# A helical minibinder against the UPF0102 protein OQ287_05870

A phenylalanine ends the chain of the UPF0102 protein OQ287_05870, from Pseudomonadota. Its ring belongs to a site made of loops, short stretches of strand and one face of a helix, here paired with a 90-residue minibinder.

Target sequence: MWTKASNTRARGGRMETLAARWLQARGLQLVARNLTFPGGELDLIMREDDTLVFVEVRYRKSSAHGSALESITPAKQQRLIRAATRYLQKFPQPASRFDVVALDGDEAAPDIQWIRHAFDAF

Starting binder sequence: MTHYEKVLELALEQVEKFKNSPNADERKAYEYVRFIARSARDAEDALRLILNYLFRYFMNAPGGKPSPALLEVFEILKEEYHKAKILEAQ

Co-folded model of the target and the binder:
């Protein structure tokens, strides 16, 4: 049962929706969003052809040239790898990768950058 | 032939021995590596997807020892992928 509380808690939910739509326009299919597992959470799960794509969505409303493109820390990477691994235990498939969608600036029309294979599990 | 393509051919050669393995994980690796090689965008992409899969297998080896033969394949491909990455950047 999905509740309004998850949308309220994820104030960045509008940016995740925008990222999902932006990726869908580029041929990806939305599989799931806002999944939480012990030790980690997954913003978006997309599919590009036969590859499952775990997408981390980053947003910065710039005030001093800070950017959503800042590297994902090793600790955050490990949390994402763990969460993705648990998802794949439930829904096995061979091909998966980790992408980042970085959104910068005005919420209504941010600059969007898509980093394919942002990091590897190995 | 790119350096990545050479390593991808090595990956296919390395898993060929698992086709009829009595070990279910080894048989699955044979099928998955071949599937990824056929369906990925290019050889570099395929190798990263293959290595992500093999790494996940070892992280998830529940309660038992993972296949030593698959571990050997993973280590070989990981080393060759990094060599290819360096060579392709030149």
């Amino acid at each position: 049962m999905w509740t309004k509380a998850s949308n309220t808690r994820a104030r960045g939910g509008r940016m995740e929706t925008l990222a999902a739509r932006w990726l869908q326009a580029r041929g990806l299919q939305l599989v799931a969003r806002n999944l939480t597992f012990p030790g980690g959470e997954l913003d978006l799960i997309m599919r590009e052809d036969d590859t499952l794509v775990f997408v981390e969505v980053r947003y910065r409303k710039s005030s001093a040239h800070g950017s959503a493109l800042e590297s994902i820390t090793p600790a955050k990477q490990q949390r994402l790898i763990r969460a993705a691994t648990r998802y794949l235990q439930k829904f096995p498939q061979p091909a998966s990768r980790f992408d980042v969608v970085a959104l910068d600036g005005d919420e209504a029309a941010p600059d969007i950058q898509w980093i394919r294979h942002a990091f590897d599990a190995f | 032939m790119t350096h990545y393509e050479k390593v991808l051919e090595l990956a296919l050669e390395q898993v060929e021995k698992f086709k009829n393995s009595p070990n279910a994980d080894e048989r699955k690796a044979y099928e998955y590596v071949r599937f990824i090689a056929r369906s990925a965008r290019d050889a570099e992409d395929a190798l990263r997807l293959i290595l992500n899969y093999l790494f996940r297998y070892f992280m998830n080896a529940p309660g038992g020892k993972p296949s030593p033969a698959l571990l050997e394949v993973f280590e070989i491909l990981k080393e060759e992928y990094h060599k290819a990455k360096i060579l392709e950047a030149q």

The binder's second helix lies against target Pro94, its third runs across the site, and its fourth meets the terminal Phe122. Each step makes one or two mutations in the incumbent, the best design so far, and is compared with it. All structures and outcomes are computed predictions, and none is a laboratory measurement.

1. The binder takes asparagine in place of Phe35, whose ring rests on target Asp50 and Pro94 from the second helix. The mutation is predicted to impair binding severely. No reliable docked arrangement emerges, perhaps because a short, polar amide offers the proline too little nonpolar surface.

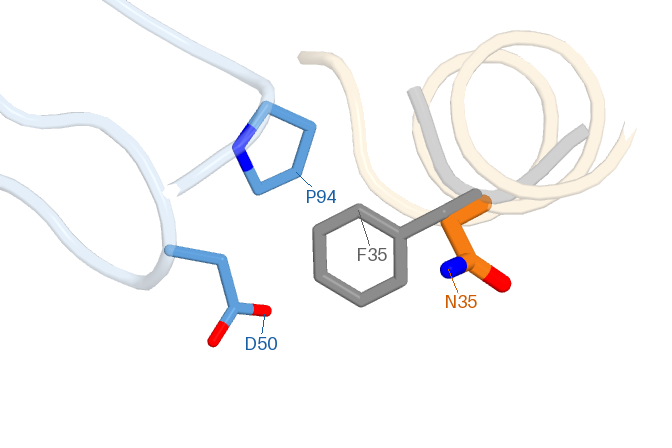
Asparagine (orange) in place of Phe35 (gray), laid onto the incumbent's pose, with target Asp50 and Pro94 (blue). Throughout, dashed lines are the polar contacts of just the one model drawn; the text follows the consensus of the predictions, so the two can differ.

2. Phenylalanine goes in place of Leu49, a third-helix residue lying against target Ala95, Ser96 and His117. The variant ranks far lower. The ring also reaches target Thr51 and Arg97, but binder Asn52 and Arg56 lose their hydrogen bonds to the backbone of target Ser96 and Gln93, respectively. The added bulk probably pushes neighboring polar groups out of register.

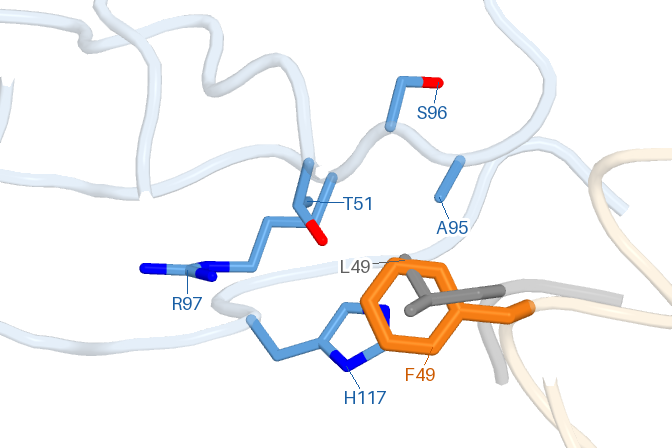
Phenylalanine in place of Leu49, with target Thr51, Ala95, Ser96, Arg97 and His117.

3. This step puts glutamine in place of Arg41, a binder loop residue touching the similarly charged target Arg116. The mutation is predicted to be harmless but no help. Glutamine hydrogen-bonds to that arginine, so the level result suggests that the like charges cost little. Arg41 stays.

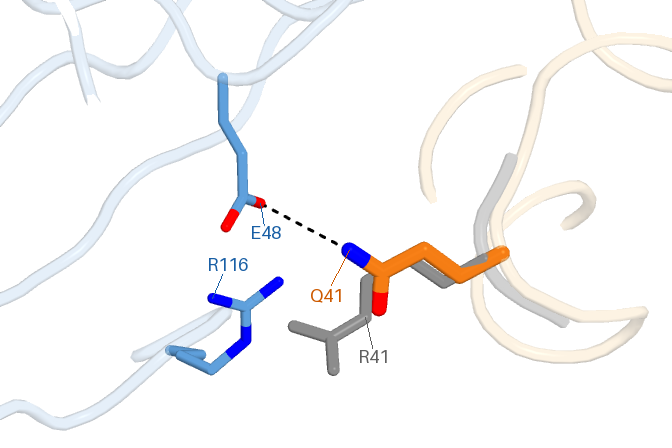
Glutamine in place of Arg41, with target Glu48 and Arg116.

4. The third helix receives isoleucine in place of Tyr57, which has no consistent contact with the target. The variant comes out ahead in the prediction and becomes the incumbent. Isoleucine makes no lasting contact either, so the interface does not explain the gain.

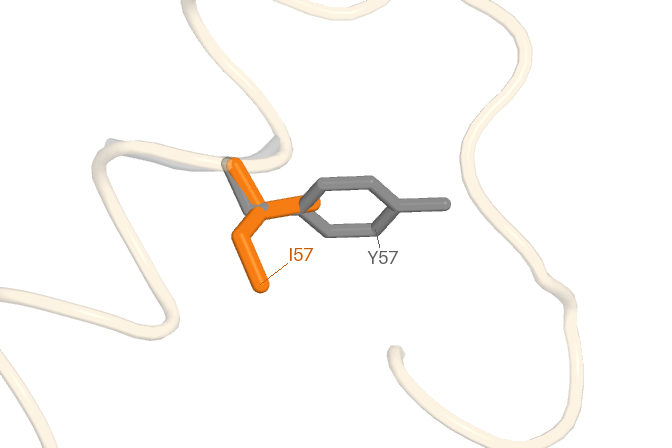
Isoleucine in place of Tyr57, with no target residue near enough to draw.

5. Methionine is tried in place of Arg41, the loop residue beside target Arg116. This is predicted to weaken binding greatly, and the binder's placement becomes uncertain. Since glutamine is tolerated, the position may need a polar end group, whether charged or neutral.

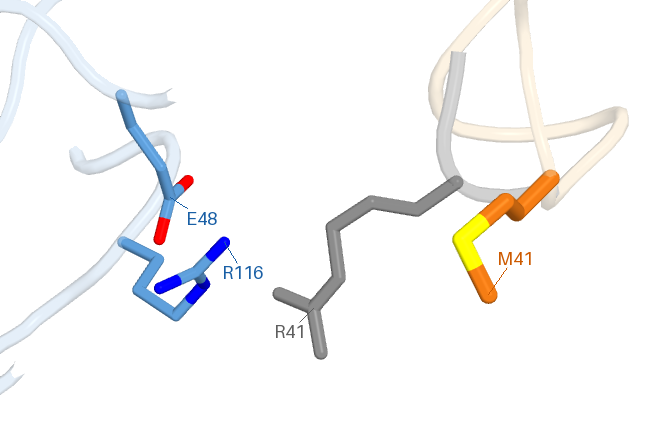
Methionine in place of Arg41, with target Glu48 and Arg116.

6. Tyrosine goes in place of Asn52, which hydrogen-bonds from the third helix to the backbone of target Ser96 and Ala121. The variant comes out far behind in the prediction, without a dependable pose. A compact amide can both donate and accept hydrogen bonds, and a long aromatic side chain probably cannot bridge the same two stretches of backbone.

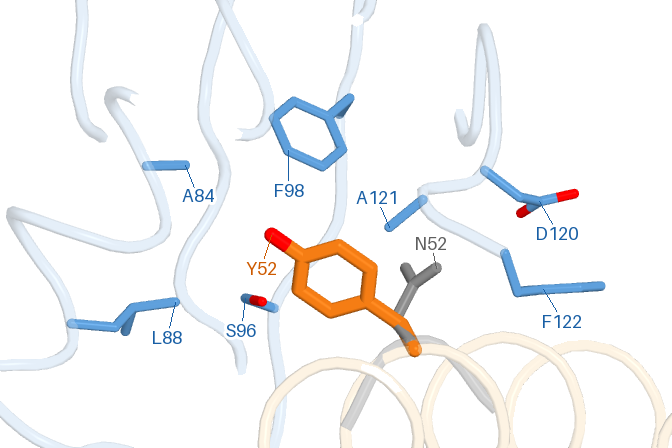
Tyrosine in place of Asn52, laid onto the incumbent's pose, with target residues including Ser96, Phe98 and Ala121.

7. Two mutations come together: serine in place of Ile36, which touches target Pro94 and Ala95, and valine in place of Phe74, which touches target Phe122. The pair ranks far lower. Neither smaller side chain keeps a regular hold on the target. Lost nonpolar packing is the likely cause, though the cost cannot be divided between the positions.

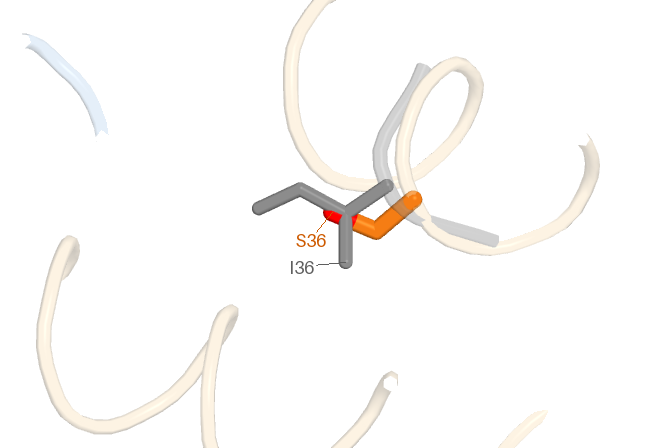
Serine in place of Ile36, the old binder laid onto the new pose, with no target residue in drawing range.

8. The third helix takes phenylalanine in place of Leu49 and isoleucine in place of Leu51. The first leucine meets target Ala95, Ser96 and His117, the second Phe122. The combination is predicted to be very harmful, and no trustworthy complex results. Phe49 alone is costly in step 2, so the effect of the branched Ile51 remains unknown.

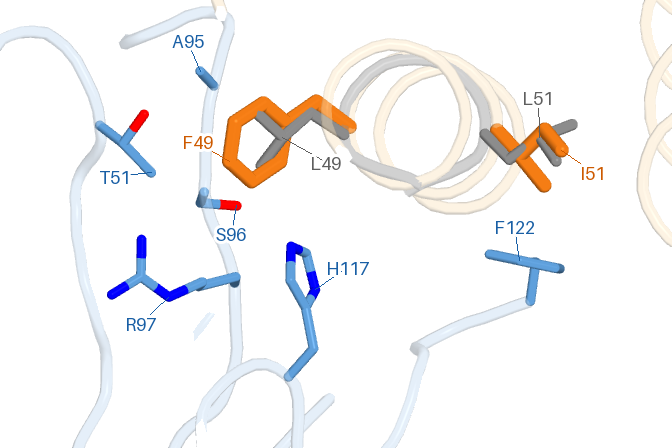
Phenylalanine and isoleucine in place of Leu49 and Leu51, laid onto the incumbent's pose, with target residues including Ser96, His117 and Phe122.

9. This step pairs phenylalanine in place of Ser39, which grazes target Asp50, with valine in place of Phe55, which covers target Ala121 and Phe122. It is predicted to impair binding sharply. Val55 keeps both partners, while Phe39 finds no steady one. Binder Asn52 gains a hydrogen bond to target Asp120 and loses the one to the Ser96 backbone, as in step 2. Either mutation could be shifting how the binder sits.

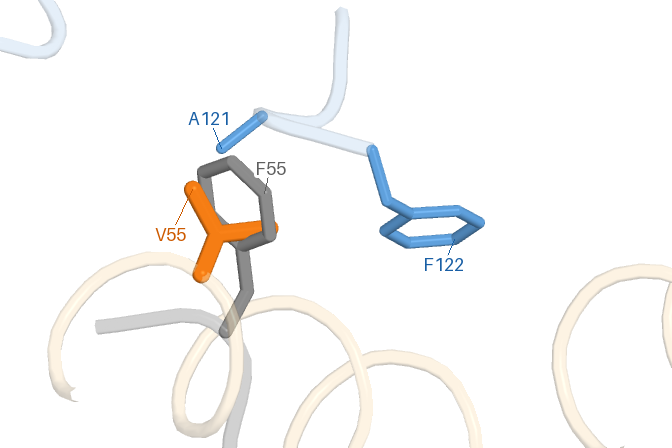
Valine in place of Phe55, with target Ala121 and Phe122.

10. Arginine goes in place of Phe35, the ring against target Asp50 and Pro94. The variant ranks about level and is not kept. Arginine only brushes the proline and shows no salt bridge to the aspartate. Its longer aliphatic stem may supply some cover that asparagine cannot.

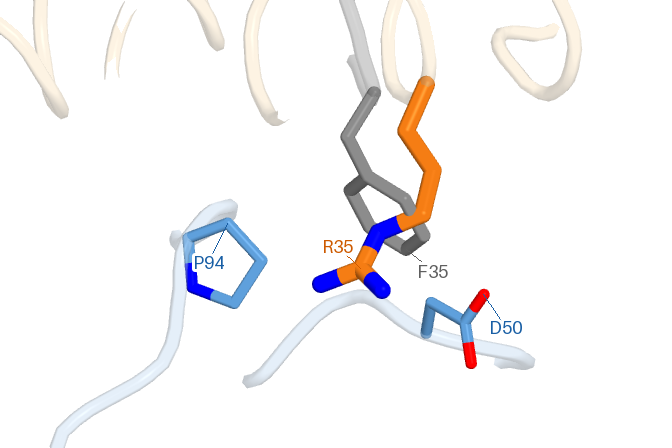
Arginine in place of Phe35, with target Asp50 and Pro94.

11. The binder's fourth helix takes isoleucine in place of Tyr81, which leans on target Phe122. The variant falls far behind in the prediction, with no well-defined position on the target. A shorter, branched side chain plausibly fails to meet the terminal ring as an aromatic one does.

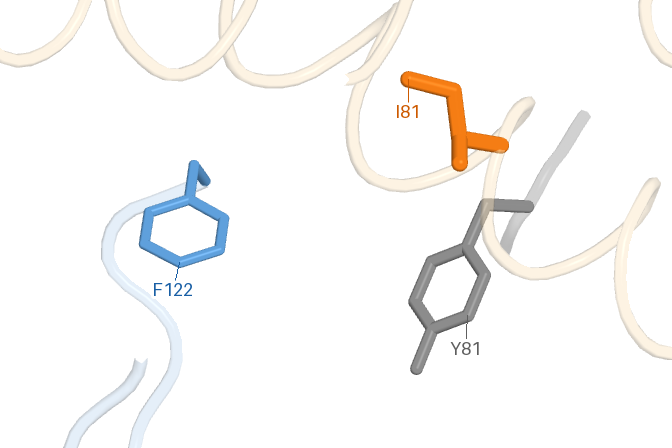
Isoleucine in place of binder Tyr81, with target Phe122.

12. Valine is tried in place of Asn52, the link to the backbone of target Ser96 and Ala121. This is predicted to weaken binding greatly, and the docking is again unresolved. Valine is close to asparagine in size but its side chain cannot hydrogen-bond, which suggests that the amide chemistry matters as well as the fit.

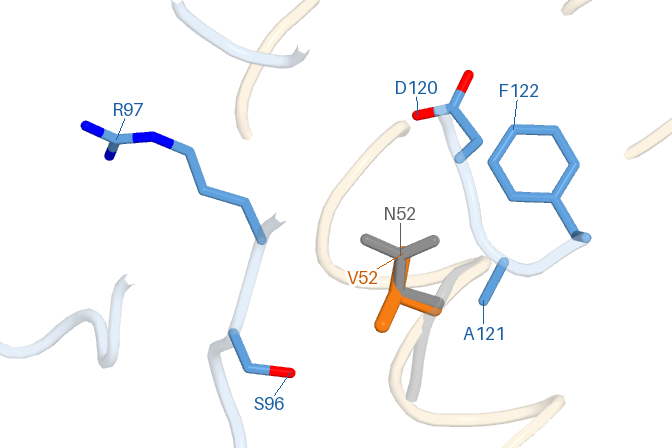
Valine in place of Asn52, laid onto the incumbent's pose, with target residues including Ser96, Asp120 and Ala121.

13. Tyrosine goes in place of Phe74, a fourth-helix neighbor of target Phe122. The mutation is predicted to be neutral, and Phe74 stays. Tyrosine keeps the contact, so the ring appears to do the work while the hydroxyl is merely accommodated.

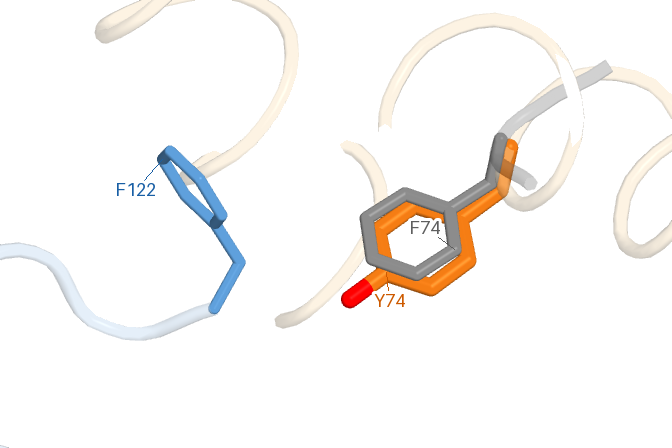
Tyrosine in place of Phe74, with target Phe122.

14. The binder takes serine in place of Tyr53, which lies on target Pro94 from the third helix, and phenylalanine in place of Tyr81, beside target Phe122. The pair is predicted to strengthen binding, and both mutations join the incumbent. Ser53 hydrogen-bonds to the proline's backbone, Phe81 preserves the ring contact, and binder Tyr32 now also touches target Gln93. The new bond or the less polar ring could be responsible, as neither mutation is tested alone.

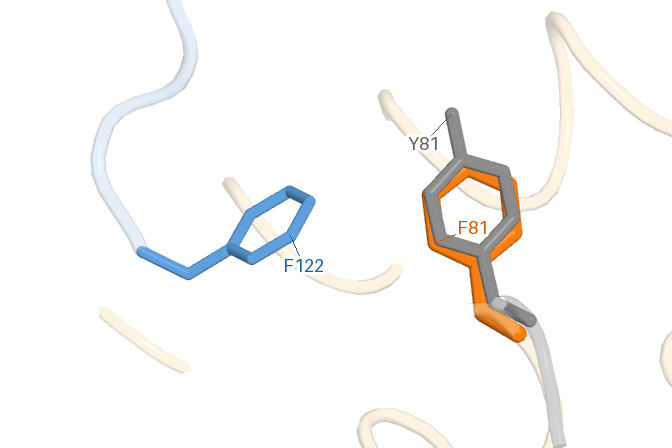
Phenylalanine in place of binder Tyr81, with target Phe122.

15. Serine goes in place of Tyr32, which spans target Gln93 and Pro94 from the second helix. The variant ranks lower. Serine retains only a glancing contact with the proline, and is probably too small to cover this loop.

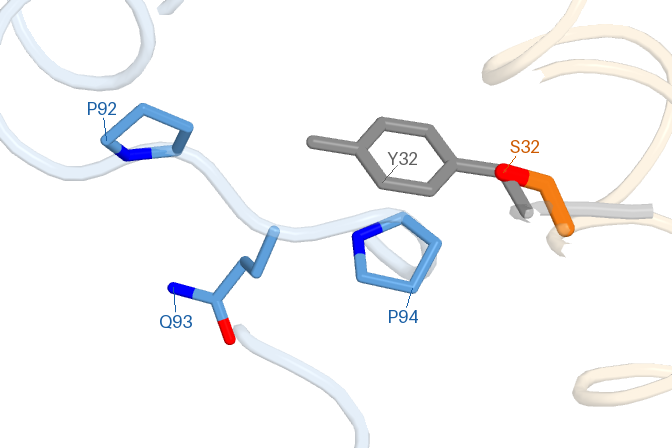
Serine in place of Tyr32, with target Pro92, Gln93 and Pro94.

16. This step puts leucine in place of Phe35, still against target Asp50 and Pro94. The prediction is essentially unchanged, and the incumbent stands. Leucine keeps the proline contact and drops the aspartate, implying that enough hydrocarbon matters more here than aromatic character.

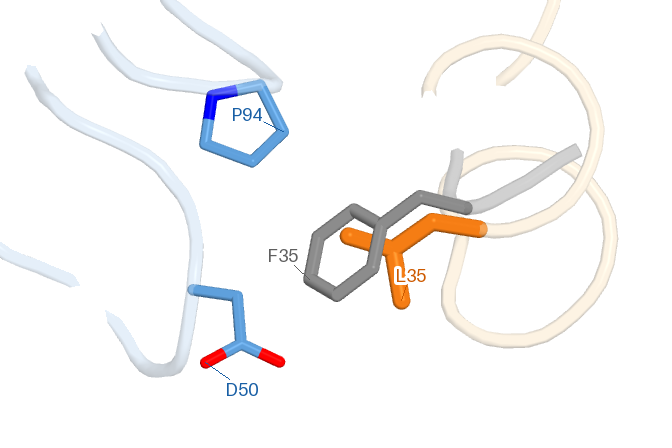
Leucine in place of Phe35, with target Asp50 and Pro94.

17. Arginine in place of Phe35, next to target Asp50 and Pro94, accompanies tryptophan in place of Phe55, next to target Ala121 and Phe122. The variant comes out about even in the prediction and is set aside. Arg35 rests on the proline, while Trp55 keeps both partners and adds target Ile81. There seems to be room for the larger ring, but no evident reward.

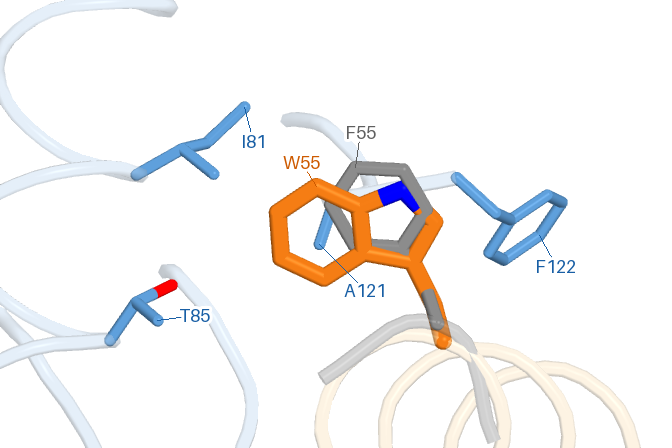
Tryptophan in place of Phe55, with target Ile81, Thr85, Ala121 and Phe122.

18. The present incumbent receives phenylalanine in place of Leu49, which contacts target Ala95, Ser96 and His117. The mutation is predicted to be harmful. The ring again adds target Thr51 and Arg97, while hydrogen bonds disappear between binder Asn52 and the target Ser96 backbone, and between binder Asp45 and target His117. Wider contact apparently does not repay the disturbed bonds.

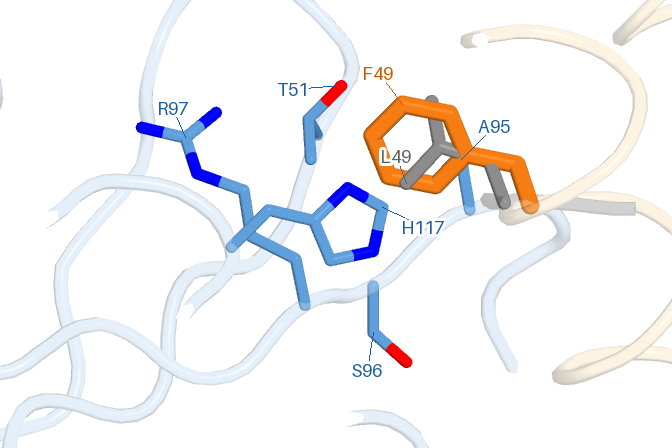
Phenylalanine in place of Leu49, with target Thr51, Ala95, Ser96, Arg97 and His117.

19. Phenylalanine goes in place of Arg56, a third-helix residue that in the incumbent touches target Leu88. This is predicted to improve binding and is carried forward. The ring settles among target Ala84, Thr85, Leu88, Phe98 and Ala121, and binder Asn60 gains a hydrogen bond to the Thr85 backbone, although binder Phe55 leaves target Phe122. This largely nonpolar hollow probably suits a phenyl ring better than a charged group that is costly to remove from water.

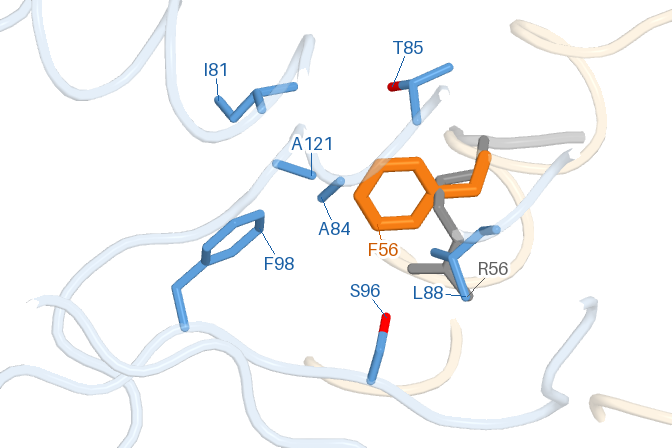
Phenylalanine in place of Arg56, with target residues including Ala84, Thr85, Leu88, Phe98 and Ala121.

The design from step 19 is the best overall and ranks far higher than the start, with a confidently predicted interface. It carries serine in place of Tyr53, phenylalanine in place of Arg56, isoleucine in place of Tyr57 and phenylalanine in place of Tyr81.

Final binder sequence: MTHYEKVLELALEQVEKFKNSPNADERKAYEYVRFIARSARDAEDALRLILNSLFFIFMNAPGGKPSPALLEVFEILKEEFHKAKILEAQ

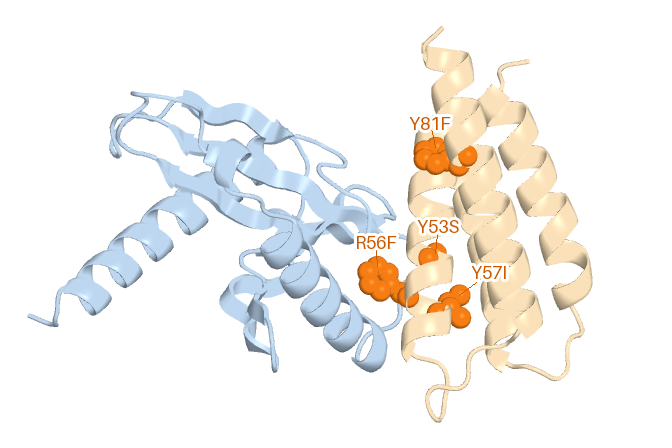
The final complex, with the target pale blue, the binder pale orange and side chains that differ from the start as orange spheres.

The predictions favor a binder that combines precise backbone hydrogen bonds with nonpolar packing. On the third helix, Asn52 bridges target Ser96 and Ala121, Ser53 bonds to the backbone of target Pro94, and Phe56 fills the hollow by target Leu88 and Phe98. Leucine is the preferred size at binder position 49. Binder Asp45 and Arg48 bond to target His117, and Arg48 pairs with target Asp120, though neither is varied.

Around target Phe122, the predictions favor aromatic rings at binder positions 74 and 81, alongside Leu51. Over target Pro94 they favor substantial side chains: tyrosine at binder position 32, and phenylalanine, leucine or arginine at 35. Binder position 41 accepts arginine or glutamine.

They disfavor short polar residues at binder positions 32 and 35, methionine at 41, isoleucine at 81, and shrinking 36 and 74 together. Most consistently, they disfavor replacing Asn52 or making changes that cost it the hydrogen bond to target Ser96, even when those changes add contacts elsewhere.